The target was a bacterial helix-turn-helix transcriptional regulator with the sequence: MTKESGVKFLTIAELARRWRVSKSWVDKAKALHPETLPKYIKIGRLIRFPLDEVIKHEQQSLNWVEGE

The starting binder, a nanobody numbered sequentially along its chain, was: EVQLLESGGGLVQAGDSLRLSCAASGRTFLLKNTGWFRQAPGKEREFVAAINVIVGVTYYADSVKGRFTISRDNAKNTVYLQMNSLKPEDTAIYYCAARAWTSRGSIRREEGYKYWGQGTQVTVSS

The predicted pose of the binder on its target:
């Protein structure tokens, strides 16, 4: 887990590990259907997922389960 | 864009165990939930179990809670249903089904499931 300026970030590899998927899975999702991924920022060519956006995305994946 | 293929069905005796597999292929990053429904002869299709493939939260119908366990192996794009302590009333065609990220509605209702397998027969004799 990468941390900068007090905000925690995940790399593509770290997100893939968290979700138990390949890095390629994340890369393909980003290219074809970015709505399936948390919001991220670009720092030059680097992709970084703020941890709070990852957690928000995960929570949103559960919304319909709870009867929304 | 996503295909689901069930396997592992068969004929067993009451009290036996059986493990079903649901292998997903294609653009599996579209999937949010994968689960199982079943349809016994003369009955409507009913929810059995589901798992959120991102975070791993599991859901079960009351009739199978404690006997069935759903799990995932995202590296293989496969979801498993371990069925223990099988009863004759578990006899049914078991369908794998999956929800897309765009799906709405309850995880327990079939209307929210966009992708479906062809089904695998499970028969439990007394």
């Amino acid at each position: 887990m990468t941390k900068e300026s007090g905000v925690k970030f995940l790399t593509i590899a770290e997100l893939a590990r968290r979700w138990r998927v390949s890095k390629s899975w994340v890369d393909k999702a980003k290219a074809l259907h970015p709505e399936t991924l948390p919001k991220y920022i670009k720092i030059g060519r680097l992709i970084r997922f703020p941890l709070d956006e990852v957690i928000k995305h995960e929570q949103q994946s559960l919304n319909w389960v709870e009867g929304e | 864009e996503v295909q689901l293929l069930e396997s592992g069905g068969g004929l067993v005796q009451a009290g036996d165990s059986l493990r079903l597999s649901c292998a997903a292929s294609g653009r599996t990053f579209l999937l949010k939930n994968t689960g199982w429904f079943r349809q016994a002869p003369g009955k409507e299709r009913e929810f059995v179990a589901a798992i959120n493939v991102i975070v791993g939260v599991t859901y079960y119908a009351d009739s199978v809670k404690g006997r069935f366990t759903i799990s995932r192996d995202n590296a293989k794009n496969t979801v498993y249903l371990q069925m223990n302590s099988l009863k004759p009333e578990d006899t049914a065609i078991y369908y794998c089904a999956a929800r897309a990220w765009t799906s709405r509605g309850s995880i327990r209702r079939e209307e929210g499931y966009k992708y479906w397998g062809q089904g695998t027969q499970v028969t439990v004799s007394s």

All structures and binding effects described here were computed rather than measured, and may be mistaken.

The first variant, R99K in the binder's CDR3, registered no change in predicted affinity. Arginine had only grazed target W64, and lysine made a similarly faint contact with target N63. The exchange preserved a long, positive side chain at the margin of the interface, which probably explains the tolerance. The starting sequence remained the working design.

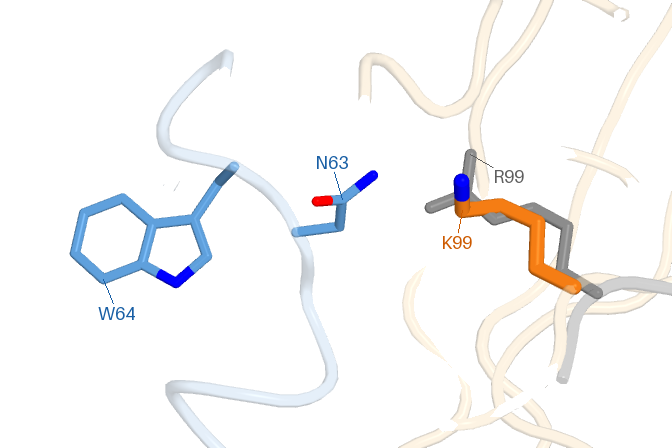
Binder mutation R99K beside target N63 and W64, with the old side chain in gray, the new one in orange and target residues in blue. Dashes in these pictures mark polar contacts in a single prediction; the text goes by what most predictions agree on, which may be fewer bonds.

The CDR2 pair I54E and V55H was judged a heavy loss for predicted binding. Binder I54 had rested against target W19, and binder V55 against target E58 and L62, but the variant could not be placed reliably on the target. Charged or polar groups plausibly suited this largely hydrophobic patch poorly, although neither mutation could be blamed separately. Both were discarded.

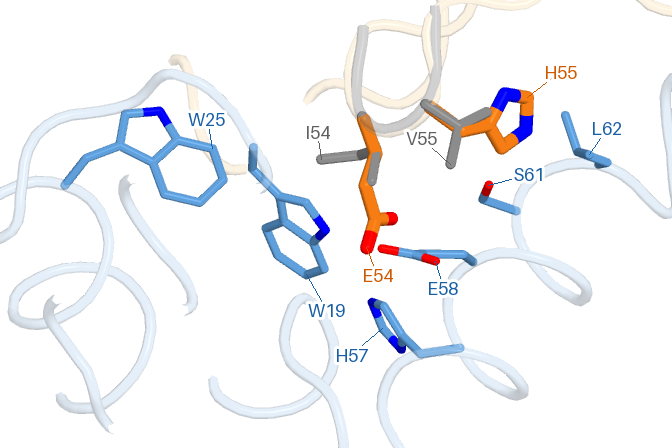
I54E and V55H, with the variant laid onto the earlier design's pose, near target W19, E58 and L62.

Set against the working design, the variant carrying L30M in CDR1 and R104G in CDR3 was predicted to be an equivalent binder. Methionine lay against target H33 as leucine had, suggesting that either flexible hydrophobic residue could serve. Binder position 104 had no lasting contact before or after. Binder I54 gained a contact with target W25, without evident benefit, and neither mutation was kept.

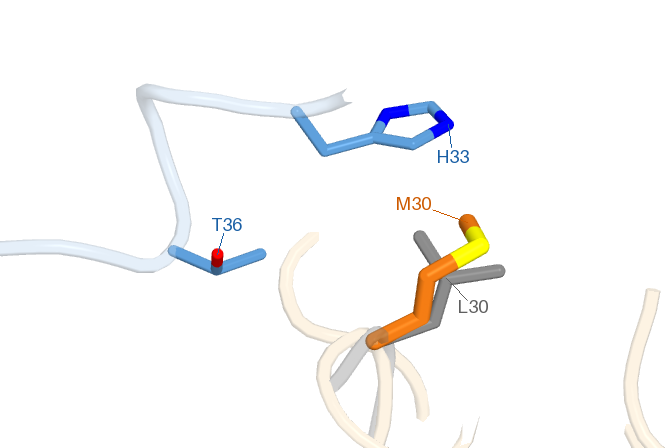
L30M beside target H33 and T36.

For F29L in CDR1, the model returned severely impaired binding. Binder F29 had nestled among target W25, K28, A29 and L32 on a helix and H33 in the adjoining loop; with leucine, no dependable binding arrangement emerged. Because this mutation was made alone, it suggested that hydrophobicity was insufficient and that a broad aromatic ring was needed to span this surface. Phenylalanine was retained.

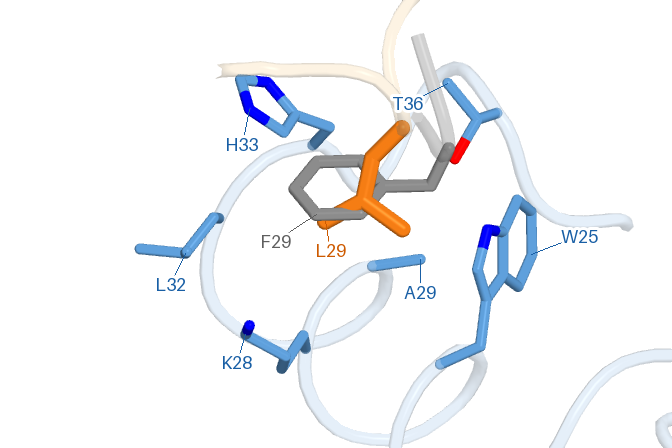
F29L among target W25, K28, A29, L32 and H33.

Following R104F in CDR3, predicted binding was essentially unaltered. Arginine had made no persistent contact, and phenylalanine merely brushed target W64, while binder N74 lost its packing against target R20. The position appeared too peripheral for an added ring to bury much surface, and the mutation was dropped.

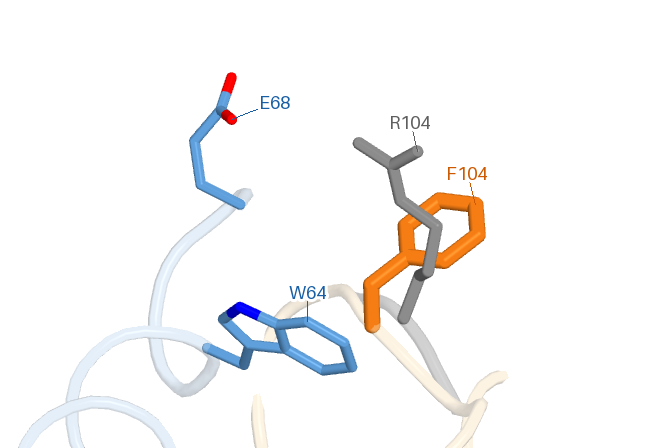
R104F near target W64 and E68.

Owing to I54L in CDR2, the modelled complex strengthened. Both isomers packed against target W19, so the contacts alone did not explain the gain. Leucine branches one carbon farther from the backbone than isoleucine and may have fitted the indole ring more comfortably. I54L entered the working design.

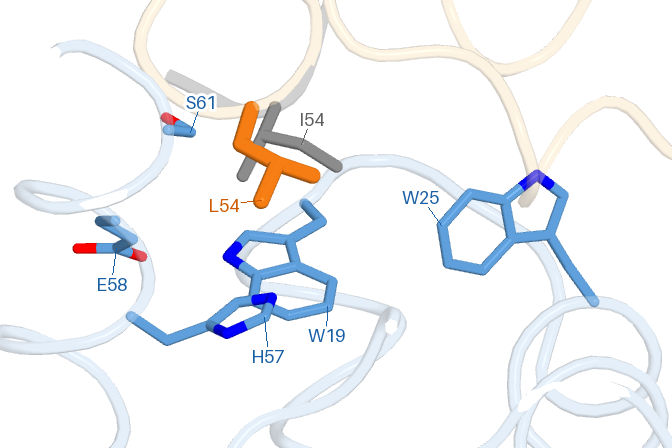
I54L with target W19, W25, H57, E58 and S61.

The CDR1 mutations T28D and K32A registered a steep fall in predicted affinity. Binder T28 had hydrogen-bonded to target W25, whereas aspartate only skimmed target K28 and L32. Binder K32 had lain against target S61 and W64, whereas alanine scarcely reached S61. Binder F29 also lost its packing with target K28, A29 and L32, suggesting that the loop had been unseated. The two effects could not be separated, and neither mutation was kept.

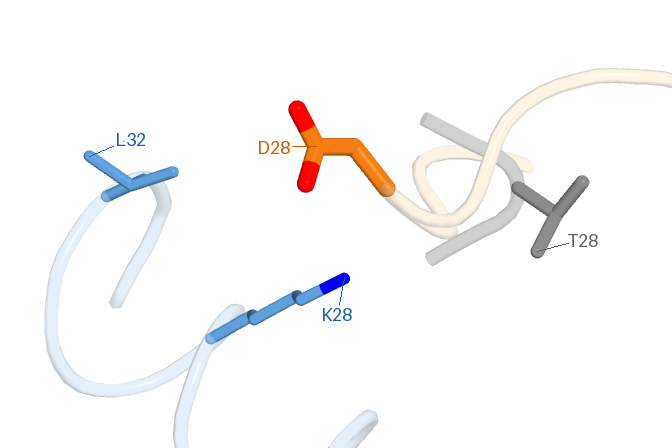
T28D near target K28 and L32, with the old binder laid onto the new pose.

Combining L30Y in CDR1 with S106T in CDR3 counted as a loss for predicted binding. Tyrosine kept leucine's contact with target H33, and threonine packed against target E68, which serine had hardly reached. Elsewhere, binder R27 gained a hydrogen bond to target H33 and binder N74 lost its packing with target R20. These mixed changes did not clearly account for the decline, and the pair was set aside.

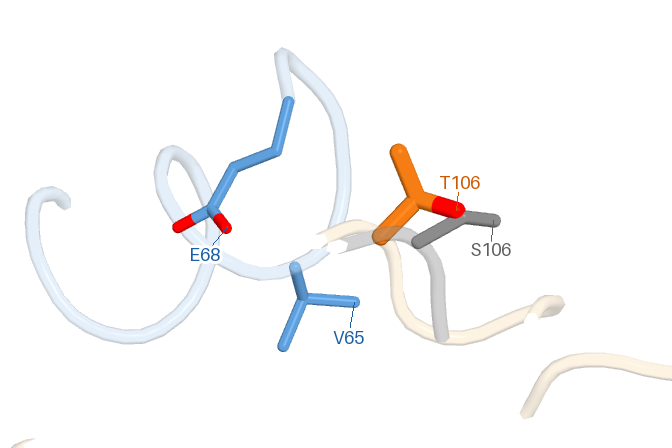
S106T beside target V65 and E68.

The variant with R27Y and N33D, both in CDR1, was predicted to bind more strongly than the working design. Arginine had only brushed target L32 and H33, while tyrosine settled against L32, a reasonable hydrophobic partner for its ring. Aspartate came lightly against target S61, where asparagine had made no steady contact, and binder V55 regained its packing with target L62. Either mutation could have supplied the benefit, and both were carried forward alongside I54L.

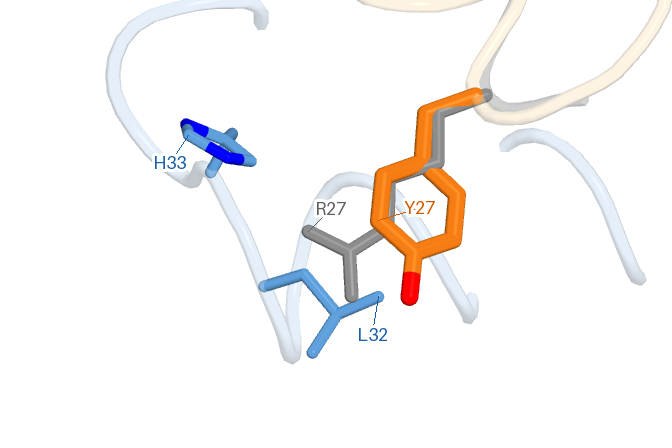
R27Y beside target L32 and H33.

For R99Y with I107L, both in CDR3, the computation indicated greatly impaired binding. Tyrosine packed against target N63, replacing arginine's faint contact with target W64. Leucine exchanged isoleucine's packing on W64 for packing on N63 and a backbone hydrogen bond with W64. New hydrogen bonds also joined binder D33 to target N63 and binder W101 to the backbone of target E35. The added contacts did not explain the loss, though they may have reflected an unfavorable rearrangement of CDR3. The variant was rejected.

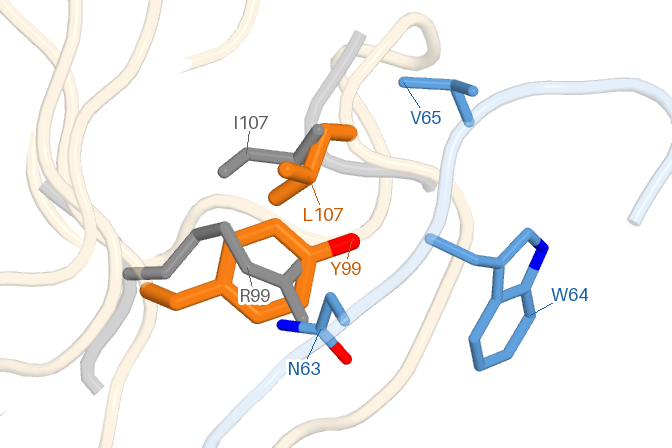
I107L and R99Y with target N63, W64 and V65.

Following Y59Q in CDR2 and R108F in CDR3, computed binding stayed about the same. Glutamine lay against target W64 as tyrosine had, so an aromatic ring seemed dispensable at binder position 59. Phenylalanine lost the slight contact that arginine had made with the same tryptophan. The working design was left unchanged.

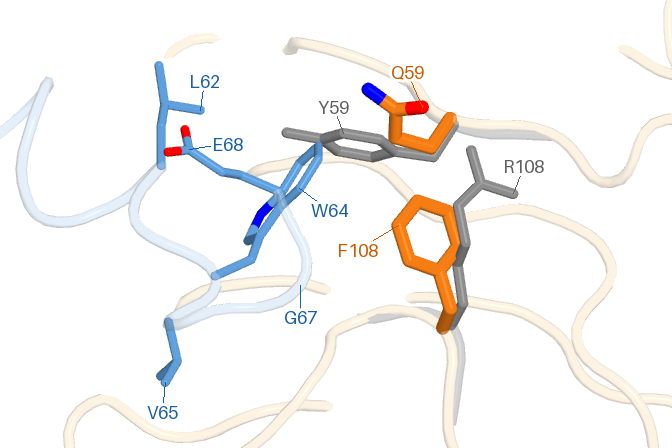
Y59Q and R108F near target L62, W64 and E68.

With E110P in CDR3, the modelled complex held together as before. Neither glutamate nor proline engaged the target consistently, and the loop apparently tolerated both the lost charge and the more constrained backbone. The mutation was not adopted.

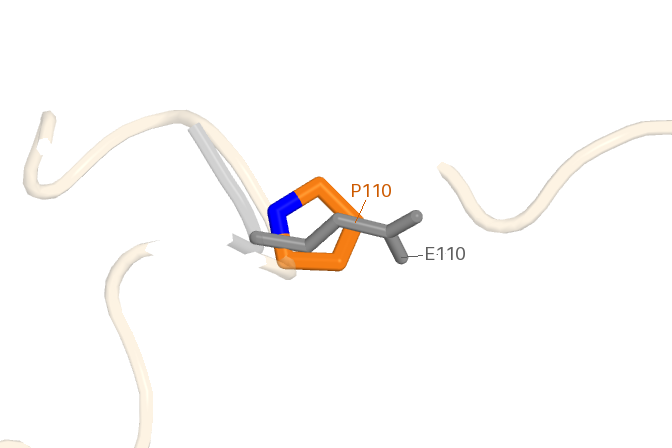
E110P, with no target residue close enough to be drawn.

K32A in CDR1, paired with L54V in CDR2, registered a large drop in predicted affinity. Alanine gave up lysine's packing against target S61, and although valine still met target W19, the backbone hydrogen bond between binder A75 and target R20 disappeared. Both mutations shortened contacting side chains and may have loosened the fit. K32A had now appeared in two strongly disfavored variants, which cast suspicion on it without isolating it. Binder K32 and L54 stayed.

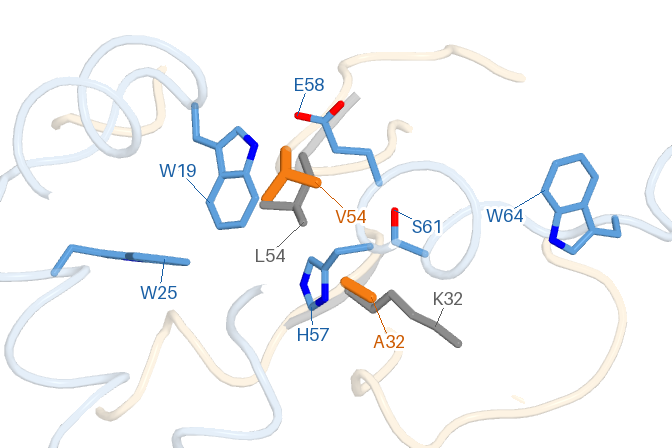
L54V and K32A with target W19, W25, S61 and W64.

The CDR1 pair Y27E and F29L amounted to a major setback for predicted binding. Glutamate abandoned tyrosine's packing against target L32 and only grazed target H33. Leucine still reached target W25, K28 and H33, but no longer A29 or L32. The hydrogen bonds from binder T28 to target W25 and from binder A75 to target R20 were also lost. Given its earlier effect alone, F29L may have sufficed, leaving the role of Y27E uncertain. Neither was retained.

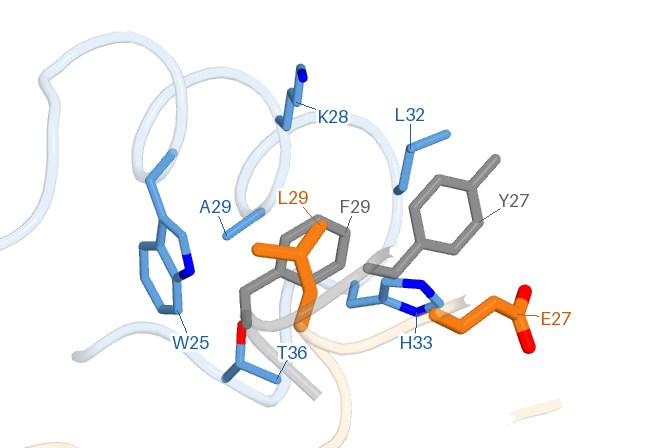
F29L and Y27E among target W25, K28, A29, L32 and H33.

Relative to the working design, the variant with T28K in CDR1 and R108G in CDR3 was a weaker predicted binder. Lysine stayed loosely near target W25 but did not reproduce threonine's hydrogen bond, and glycine removed a marginal contact with target W64. The backbone bond between binder A75 and target R20 was again absent. Loss of the short, hydroxyl-bearing threonine was a plausible cause, though it was not tested alone. Both mutations were discarded.

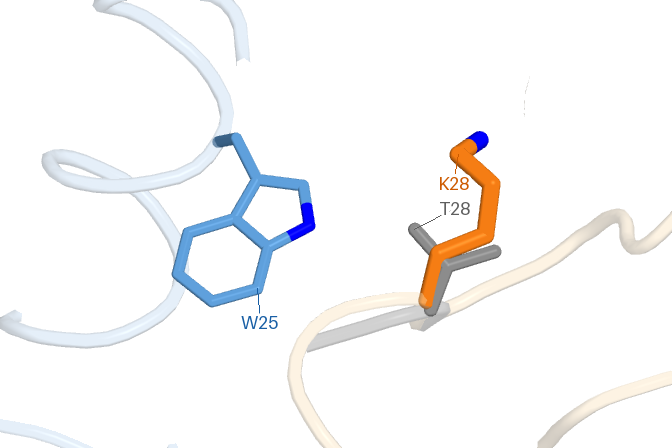
Binder T28K beside target W25.

For A100D in CDR3, the model reported essentially unaltered binding. Neither residue held a contact with the target, so the new charge presumably lay outside the interface. The neighboring binder W101 added packing against target Q60 to no apparent advantage, and alanine was kept.

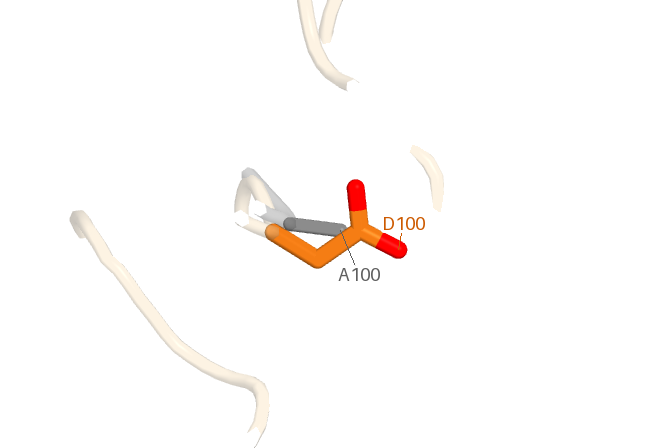
A100D, with no target residue near enough to be shown.

Following Y27K in CDR1 and I107L in CDR3, predicted binding was enhanced. Lysine only skimmed target L32 and H33, surrendering tyrosine's packing, while leucine rested against target W64 as isoleucine had. The gain may have arisen nearby, where binder K32 formed a hydrogen bond to the backbone of target N63 and binder R108 closed onto target W64. Neither mutation could be credited alone, but the result suggested that the earlier loss with I107L had stemmed from R99Y or from that combination. Both mutations were kept.

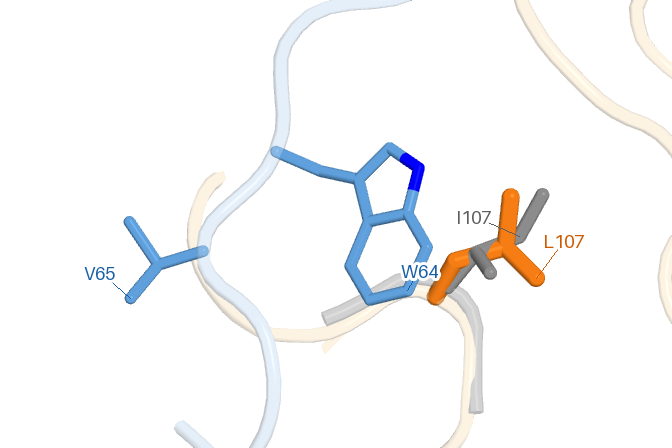
I107L beside target W64 and V65.

The best design overall thus differed from the start by R27K, N33D, I54L and I107L. It was predicted to bind far better than the starting nanobody, and its interface was modelled with confidence.

Its sequence was: EVQLLESGGGLVQAGDSLRLSCAASGKTFLLKDTGWFRQAPGKEREFVAAINVLVGVTYYADSVKGRFTISRDNAKNTVYLQMNSLKPEDTAIYYCAARAWTSRGSLRREEGYKYWGQGTQVTVSS

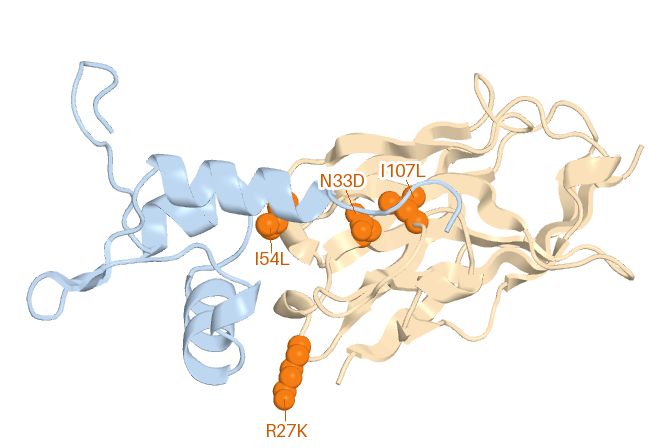
The whole final complex, with the target in pale blue, the binder in pale orange and the side chains that differ from the start as orange spheres.

Taken together, the predictions favored a binder that engaged target W19, W25 and W64. The clearest requirement was phenylalanine at binder position 29, spread across the target surface from W25 to H33. Paired mutations also pointed to threonine at binder position 28, hydrogen-bonded to target W25, and lysine at binder position 32, reaching target S61 and the N63 backbone. Against target W19, leucine was preferred to isoleucine at binder position 54, while the hydrophobic binder residues V55 and V57 covered target L62. Binder Y59, S106, L107 and R108 gathered around target W64, although positions 59 and 108 tolerated replacement. Binder N52 and N74 supplied hydrogen bonds, and binder W101 packed against target T36, H57 and S61, but these three were never varied.

The predictions argued against shrinking binder F29 and, less directly, against placing a charge at position 28, truncating K32, making positions 54 and 55 polar, or introducing tyrosine at 99 alongside L107. Binder position 27 showed no simple preference, and mutations at 100, 104 and 110 offered nothing. Added contacts did not by themselves improve predicted binding, which fared best when the central CDR1 contacts were preserved and the fit around them was modestly adjusted.